Substitutions in a minibinder against a SnoaL-like domain-containing protein

The starting design was a 64-residue minibinder that laid its second and third helices against a SnoaL-like domain-containing protein. All structures and outcomes here were computed, and none was measured in an experiment.

Target sequence: MHNPSNEAQVRSLIDNWQQAVMDRDIQRIVSYYADDITSFDAVGALQFKGKAAYREHWEACMQVCPGPGIFEFHQLQVLADEELAFAHWLAHCGGTDAEGVTKACWMRVSAAYQRRAGQWLVVHEHWSAPFDMLTGTTQFDLQP

Starting binder sequence: MLEPMSLEEFLERVREALAGFKGDPDDPFDVYTIAYKVVIAARRYGIDPSDYPEILRFFLEALR

Structure prediction before any mutation:
Amino acid sequence: MHNPSNEAQVRSLIDNWQQAVMDRDIQRIVSYYADDITSFDAVGALQFKGKAAYREHWEACMQVCPGPGIFEFHQLQVLADEELAFAHWLAHCGGTDAEGVTKACWMRVSAAYQRRAGQWLVVHEHWSAPFDMLTGTTQFDLQP
Amino acid sequence: MLEPMSLEEFLERVREALAGFKGDPDDPFDVYTIAYKVVIAARRYGIDPSDYPEILRFFLEALR
């Protein structure tokens, strides 16, 4: 008997989560997270420990950029076994601010997943952009 | 939650905080980071979410 591959299941999770972000559906976004998720987002704080803290972060981000968003993934790679998975990709992400100005940049994303009670959950995310060591500024203009 | 404050008092605190802004106002990452902190503060002080667009417009205008 053949089951869908673990990689295919994780890719489906990532696709559904991406759509939840595009729909700005915070309840659905956080439904993919383990209660004990740790996130290293590119903004806000050094880390977010737990689903509740990360939910608040998502809420604030959506309130800062109330207009249409950009959230496109490129070069998605998934490594999955039966109980753990790891993925990384480049994300073209951005938002539209209250004055109607849209800005976007490319970020690197790494994420870890764990199967718990038959369900894949996100247990870790890491979002970053490189910074210039000479100036200390983040390089938002880099391209794949 | 901190002690609630009026929108008017909150906007004054935003103006004061922006006087110490060390980021590049033309760098969207720096601007986004401060806007995020302003929204977090508004939530902590009990500002009605219906006022957040006014707060953000005030913030963006003050950066110019």
């Amino acid at each position: 008997m053949h089951n869908p591959s673990n990689e295919a299941q994780v890719r489906s999770l990532i696709d559904n989560w991406q759509q939840a972000v595009m729909d700005r559906d915070i309840q659905r976004i956080v439904s993919y997270y383990a209660d004990d998720i740790t996130s290293f987002d590119a903004v806000g704080a050094l880390q977010f420990k737990g689903k509740a803290a990360y939910r608040e972060h998502w809420e604030a981000c959506m309130q800062v950029c109330p207009g249409p968003g950009i959230f496109e993934f490129h070069q998605l790679q998934v490594l999955a076994d039966e109980e753990l998975a790891f993925a990384h990709w480049l994300a073209h992400c951005g938002g539209t601010d209250a004055e109607g100005v849209t800005k976007a940049c490319w970020m690197r994303v790494s994420a870890a997943y764990q199967r718990r009670a038959g369900q894949w959950l996100v247990v870790h995310e890491h979002w970053s952009a490189p910074f210039d060591m000479l100036t200390g500024t983040t390089q938002f203009d880099l391209q794949p | 939650m901190l002690e609630p404050m009026s929108l008017e008092e909150f906007l004054e605190r935003v103006r004061e905080a922006l006087a110490g802004f060390k980021g590049d106002p033309d760098d969207p990452f720096d601007v986004y980071t401060i806007a995020y902190k302003v929204v977090i503060a508004a939530r902590r002080y009990g500002i009605d979410p219906s006022d957040y667009p006014e707060i953000l417009r005030f913030f963006l205008e003050a950066l110019r």

Binder helix 2 ran along the target's helical stretch from Glu56 to Val64, while its near end reached target Lys103 and Phe140. Binder helix 3 met target Gln63, Val64 and the loop residue Glu99. Each mutant was built on and compared with the parent, meaning the best design up to that point.

The first mutant was p.Tyr36Phe. Binder Tyr36, in helix 2, lay against target Gly44, His57, Ala60 and Cys61 and hydrogen-bonded to His57. According to the prediction, the mutant bound worse than the parent. It could not be placed reliably on the target. Phenylalanine lacks only the hydroxyl, which suggested that the hydrogen bond mattered.

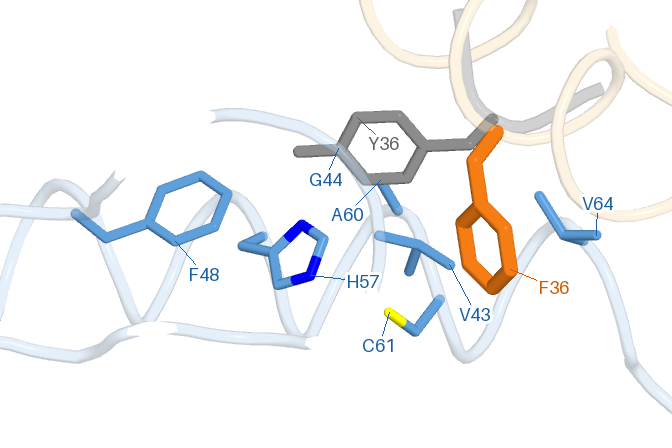
Binder p.Tyr36Phe, with the old side chain gray, the new one orange, and target residues including Gly44, His57 and Cys61 blue. The close-ups each come from a single predicted structure, whose polar contacts are dashed; a bond that most other predictions lack is treated as absent in the text.

In p.Tyr36Gln, a flexible amide replaced the same ring beside target His57. The predicted outcome was a less stable complex, with no dependable binding geometry. Glutamine can form hydrogen bonds, but probably lacked the ring's reach and packing surface.

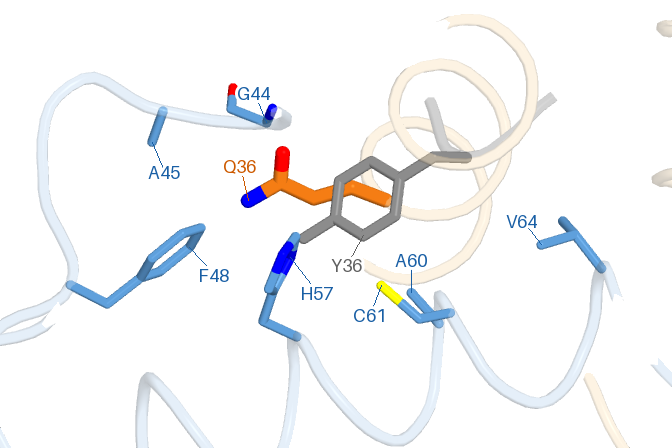
Binder p.Tyr36Gln near target Gly44, Phe48 and His57.

The substitution p.Tyr36Thr put a short, branched alcohol where the ring had met target Ala60 and Cys61. Predicted binding went down, and the binder's placement was uncertain. A hydroxyl so near the backbone presumably could not stand in for that of tyrosine.

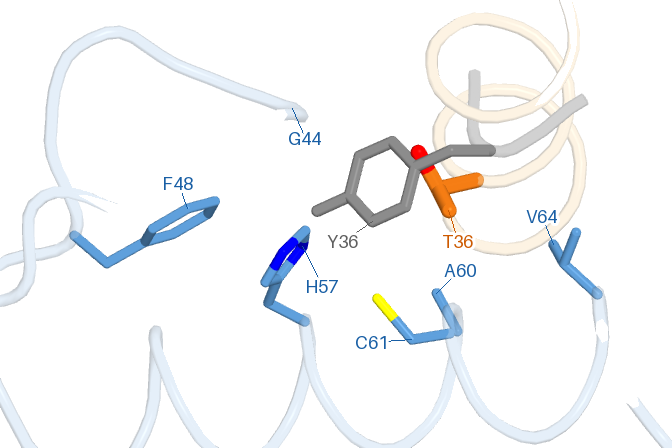
Binder p.Tyr36Thr near target His57, Ala60 and Cys61.

In helix 3, p.Leu60Tyr replaced a leucine that rested on target Glu99. The mutant was predicted to bind far better and became the parent. Tyr60 touched both Asp97 and Glu99 of the target, and binder Phe29 and Tyr32 gained contact with target Lys103. The broad ring probably covered this acidic turn more fully and helped seat helix 2.

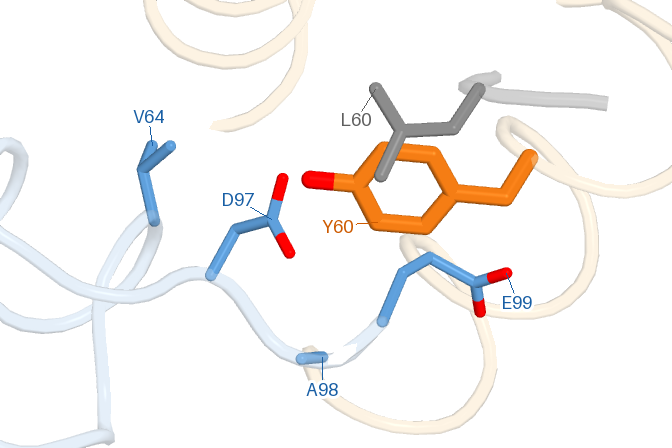
Binder p.Leu60Tyr beside target Asp97, Ala98 and Glu99.

The mutant p.Arg44Tyr changed a helix 2 arginine that formed a salt bridge with target Glu56. The substitution greatly destabilized the modelled complex. No trustworthy pose emerged, but loss of the charge pair was a plausible cause.

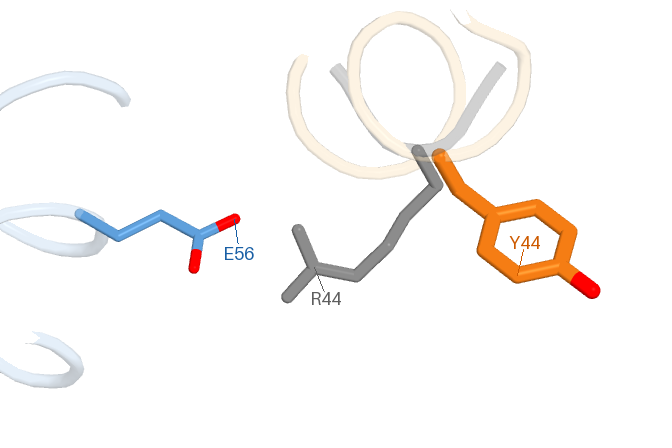
Binder p.Arg44Tyr beside target Glu56.

Next came p.Tyr32Arg/p.Arg43Lys, both in helix 2. Tyr32 had touched target Val64, Cys65 and Lys103, while Arg43 had paired with target Glu56 and Glu59. Predicted binding fell sharply, and the new contacts could not be assigned. A positive charge between target Val64 and Lys103 may have been unfavorable, although the effects of the two substitutions could not be separated.

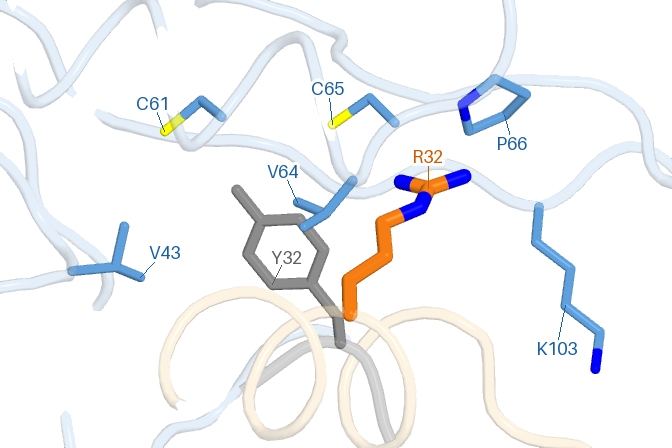
Binder p.Tyr32Arg among target Val64, Cys65 and Lys103.

In p.Arg44Leu/p.Tyr52Asn, the old arginine had paired with target Glu56, and the helix 3 tyrosine had leaned on target Gln63. The prediction had this mutant binding worse than the parent. Neither new residue kept a consistent hold on the target, and binder Ile40 lost Glu56. Target Gln63 instead hydrogen-bonded to binder Arg43 and Asp48 and touched binder Pro49, which apparently did not make up for the losses.

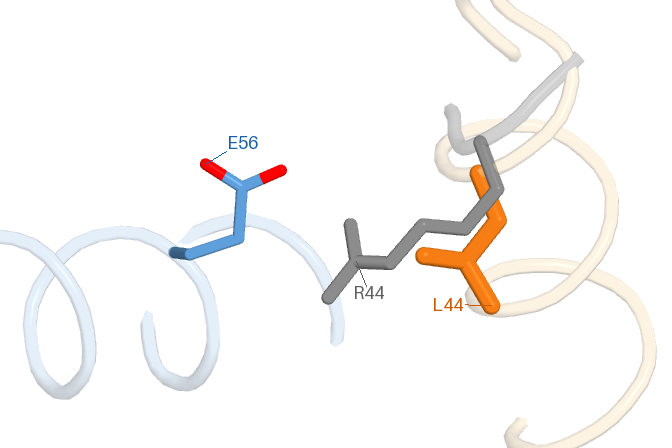
Binder p.Arg44Leu beside target Glu56.

The single substitution p.Tyr52Val shortened the side chain resting on target Gln63. It stabilized the predicted complex and was carried forward with Tyr60. Val52 still touched Gln63, while binder Arg43 gained a hydrogen bond to that residue and gave up its salt bridge to target Glu56. The compact valine may have left room for a better arrangement around the glutamine.

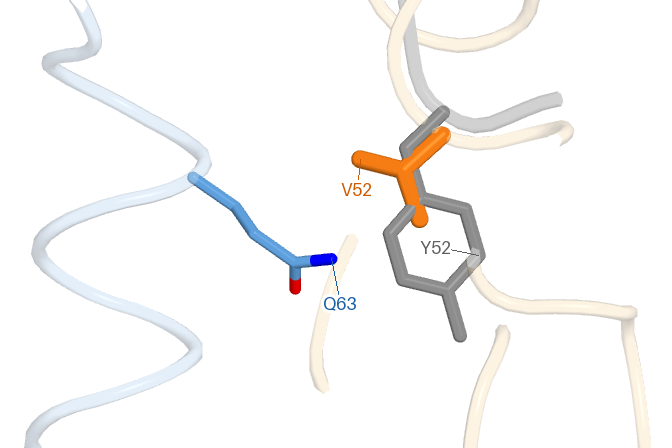
Binder p.Tyr52Val beside target Gln63.

With p.Tyr60Arg, a positive side chain replaced the ring lying on target Asp97 and Glu99. Computed binding went down steeply. Arginine kept both contacts and even added a salt bridge to Asp97, so the contacts did not explain the result. An exposed charge pair on a flexible side chain may have been worth less than a rigid ring.

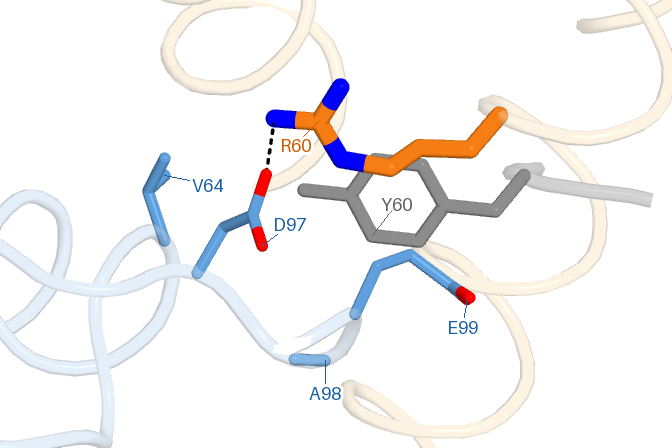
Binder p.Tyr60Arg beside target Asp97 and Glu99.

The mutant p.Arg43His altered a residue that lay against target Glu56, paired with Glu59 and hydrogen-bonded to Gln63. According to the prediction, it bound worse than the parent. His43 touched target Glu56 and Ala60 and kept the hydrogen bond, but lost the salt bridge. Histidine is shorter and mostly neutral, which likely suited this acidic patch less well.

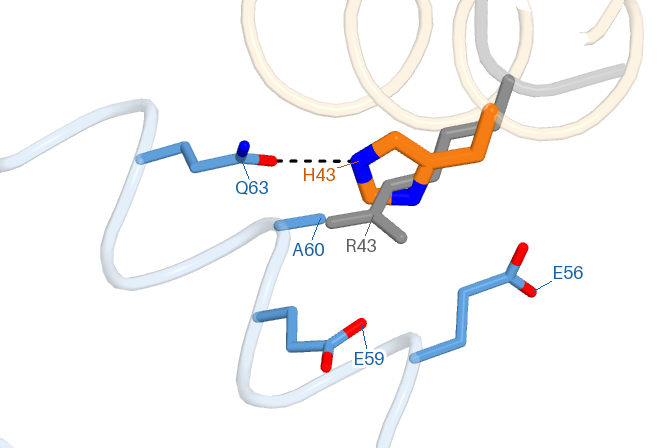
Binder p.Arg43His among target Glu56, Glu59, Ala60 and Gln63.

Two hydrophobic residues of helix 2 changed in p.Phe29Leu/p.Val39Leu. Phe29 had contacted target Lys103, Cys105 and Phe140, and Val39 had sat on target Ala60, Gln63 and Val64. The computed outcome was a much less stable complex. Leu29 retained only Phe140, Leu39 lost Ala60, and binder Tyr60 came away from target Asp97. Shape seemed to matter beyond hydrophobicity, though neither substitution could be blamed alone.

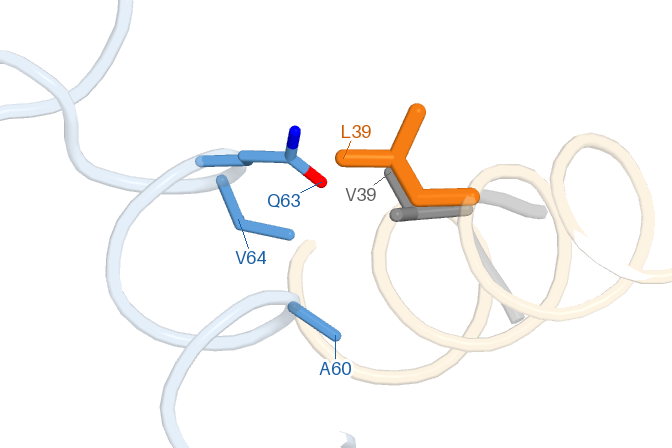
Binder p.Val39Leu near target Ala60, Gln63 and Val64.

In p.Val52Thr/p.Tyr60Asn, small polar residues replaced the valine on target Gln63 and the tyrosine on target Asp97 and Glu99. Predicted binding dropped a long way, leaving the pose unresolved. Loss of the ring would fit the other results at position 60, but the threonine may also have contributed.

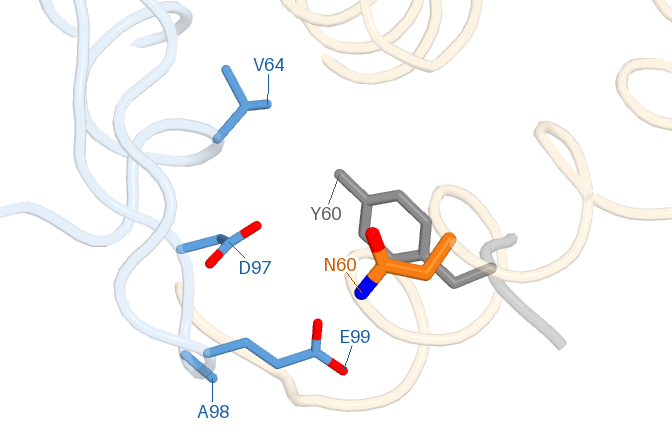
Binder p.Tyr60Asn near target Asp97, Ala98 and Glu99.

The pair p.Phe29Val/p.Tyr36Lys exchanged two rings, one on target Lys103, Cys105 and Phe140, the other hydrogen-bonded to target His57. The mutant was predicted to bind far worse than the parent. It had no reliable placement, possibly because aromatic packing was removed at two sites at once.

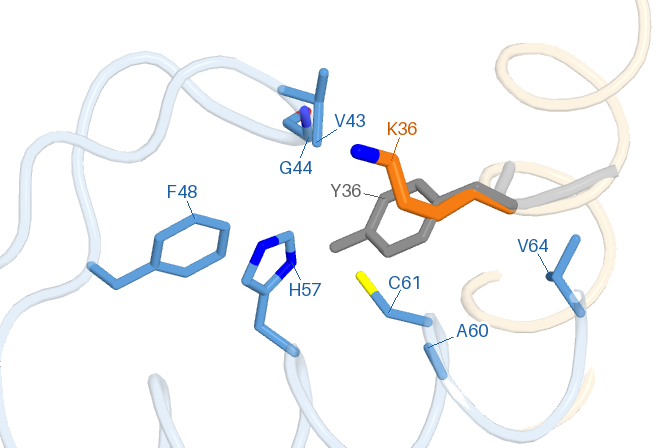
Binder p.Tyr36Lys, with the mutant laid onto the parent's pose, near target Gly44, His57 and Cys61.

The substitution p.Tyr36Val placed a small hydrophobic residue where tyrosine had spanned target Gly44, His57, Ala60 and Cys61. It strongly destabilized the modelled complex. Val36 touched only target Cys61 and Val64. Binder Tyr32 picked up target Val43 and Cys61, and binder Lys37 met Gly44, but binder Val39 lost Val64 and Tyr60 lost both acidic partners. The binder appeared to shift once the tyrosine no longer filled its site.

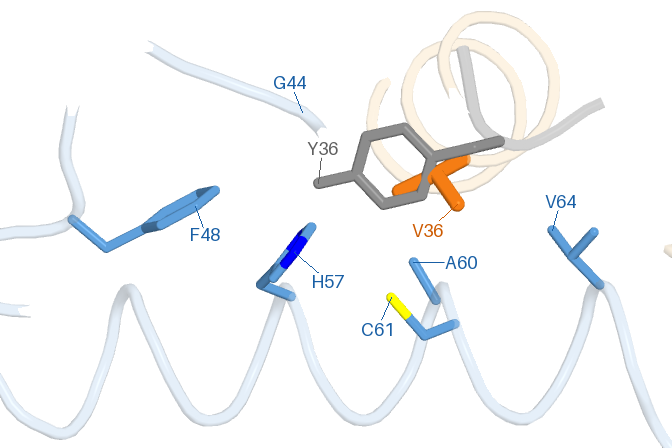
Binder p.Tyr36Val near target His57, Cys61 and Val64.

In p.Ser6Thr/p.Tyr32Phe, the old serine sat in a loop without lasting target contact, and the tyrosine touched target Val64, Cys65 and Lys103. Predicted binding went up, and both substitutions passed into the parent. Thr6 likewise had no regular partner, while Phe32 kept the ring's contacts and added target Cys61. A better match to this largely nonpolar patch was the likelier explanation, although neither substitution was tested alone.

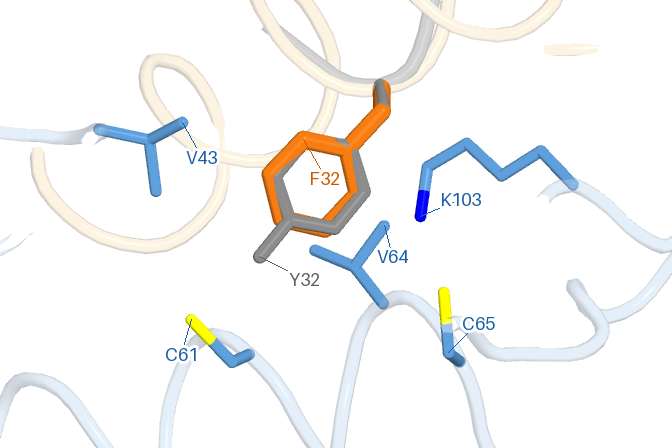
Binder p.Tyr32Phe among target Cys61, Val64, Cys65 and Lys103.

The mutant p.Arg43Asn/p.Tyr60Lys changed the arginine that touched target Glu56 and paired with Glu59, along with the ring on target Asp97 and Glu99. By the prediction, it bound far worse than the parent. Asn43 only grazed target Glu56 and Gln63, Lys60 found no stable partner, and binder Phe29 and Phe32 lost target Lys103. Both substitutions may have contributed, and the loss at Lys103 mirrored the gain seen when Tyr60 was introduced.

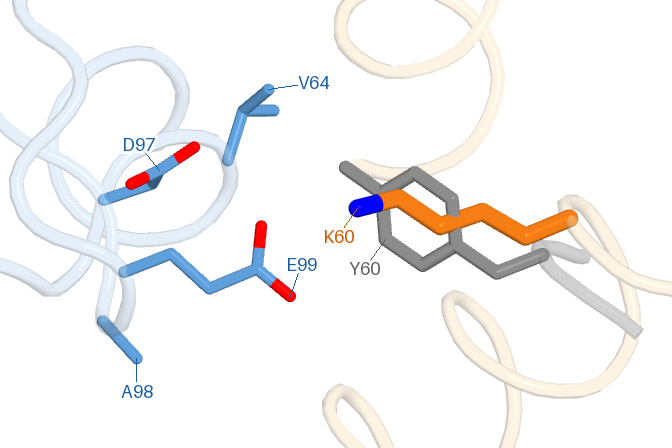
Binder p.Tyr60Lys near target Asp97 and Glu99.

With p.Phe32Trp, a larger ring replaced the one contacting target Cys61, Val64, Cys65 and Lys103. The predicted outcome was a less stable complex. Trp32 reached target Val43 and kept the other contacts except Cys65, suggesting that the extra bulk fitted the patch less well.

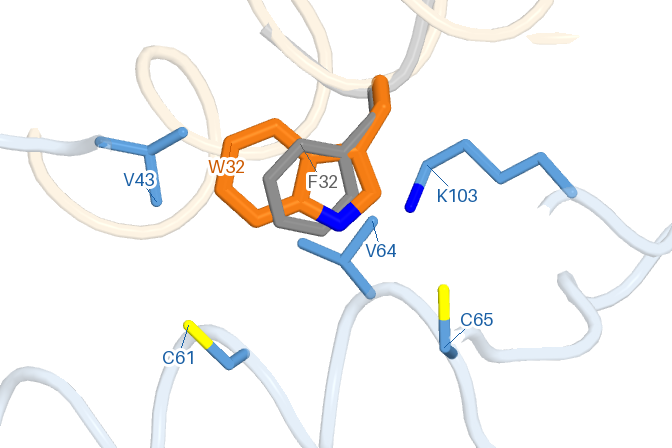
Binder p.Phe32Trp among target Val43, Cys61, Val64 and Cys65.

The best design overall carried p.Ser6Thr/p.Tyr32Phe/p.Tyr52Val/p.Leu60Tyr. It was predicted to bind far better than the starting design, and its interface was modelled with confidence.

Final binder sequence: MLEPMTLEEFLERVREALAGFKGDPDDPFDVFTIAYKVVIAARRYGIDPSDVPEILRFFYEALR

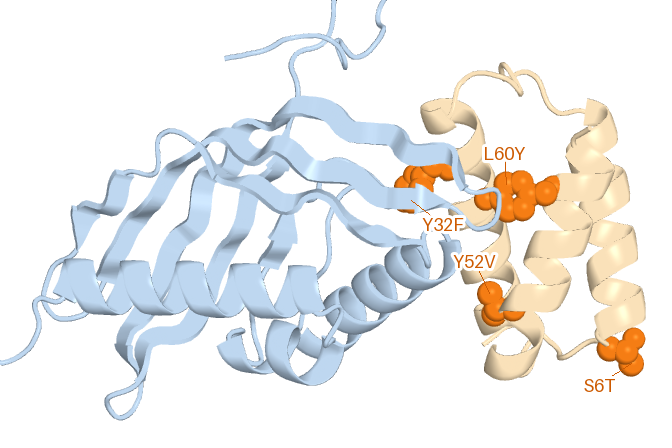
The whole final complex, with the target pale blue, the binder pale orange, and side chains that differ from the start as orange spheres.

For this target, the predictions favored tyrosine at binder position 36, offering a ring and a hydrogen bond to target His57, and at position 60, covering target Asp97 and Glu99. Every alternative tried at either position fared worse. Phenylalanine was preferred to tryptophan at binder position 32, and probably to tyrosine, while a compact valine at position 52 suited target Gln63. Binder Phe29 and Val39 supplied further packing, though they were varied only in double mutants. Arginines at binder positions 43 and 44 were favored opposite target Glu59 and Glu56. The predictions argued against removing those charges, trading interface rings at positions 29, 32, 36 or 60 for small or flexible side chains, or assuming that the acidic turn facing position 60 called for a positive residue.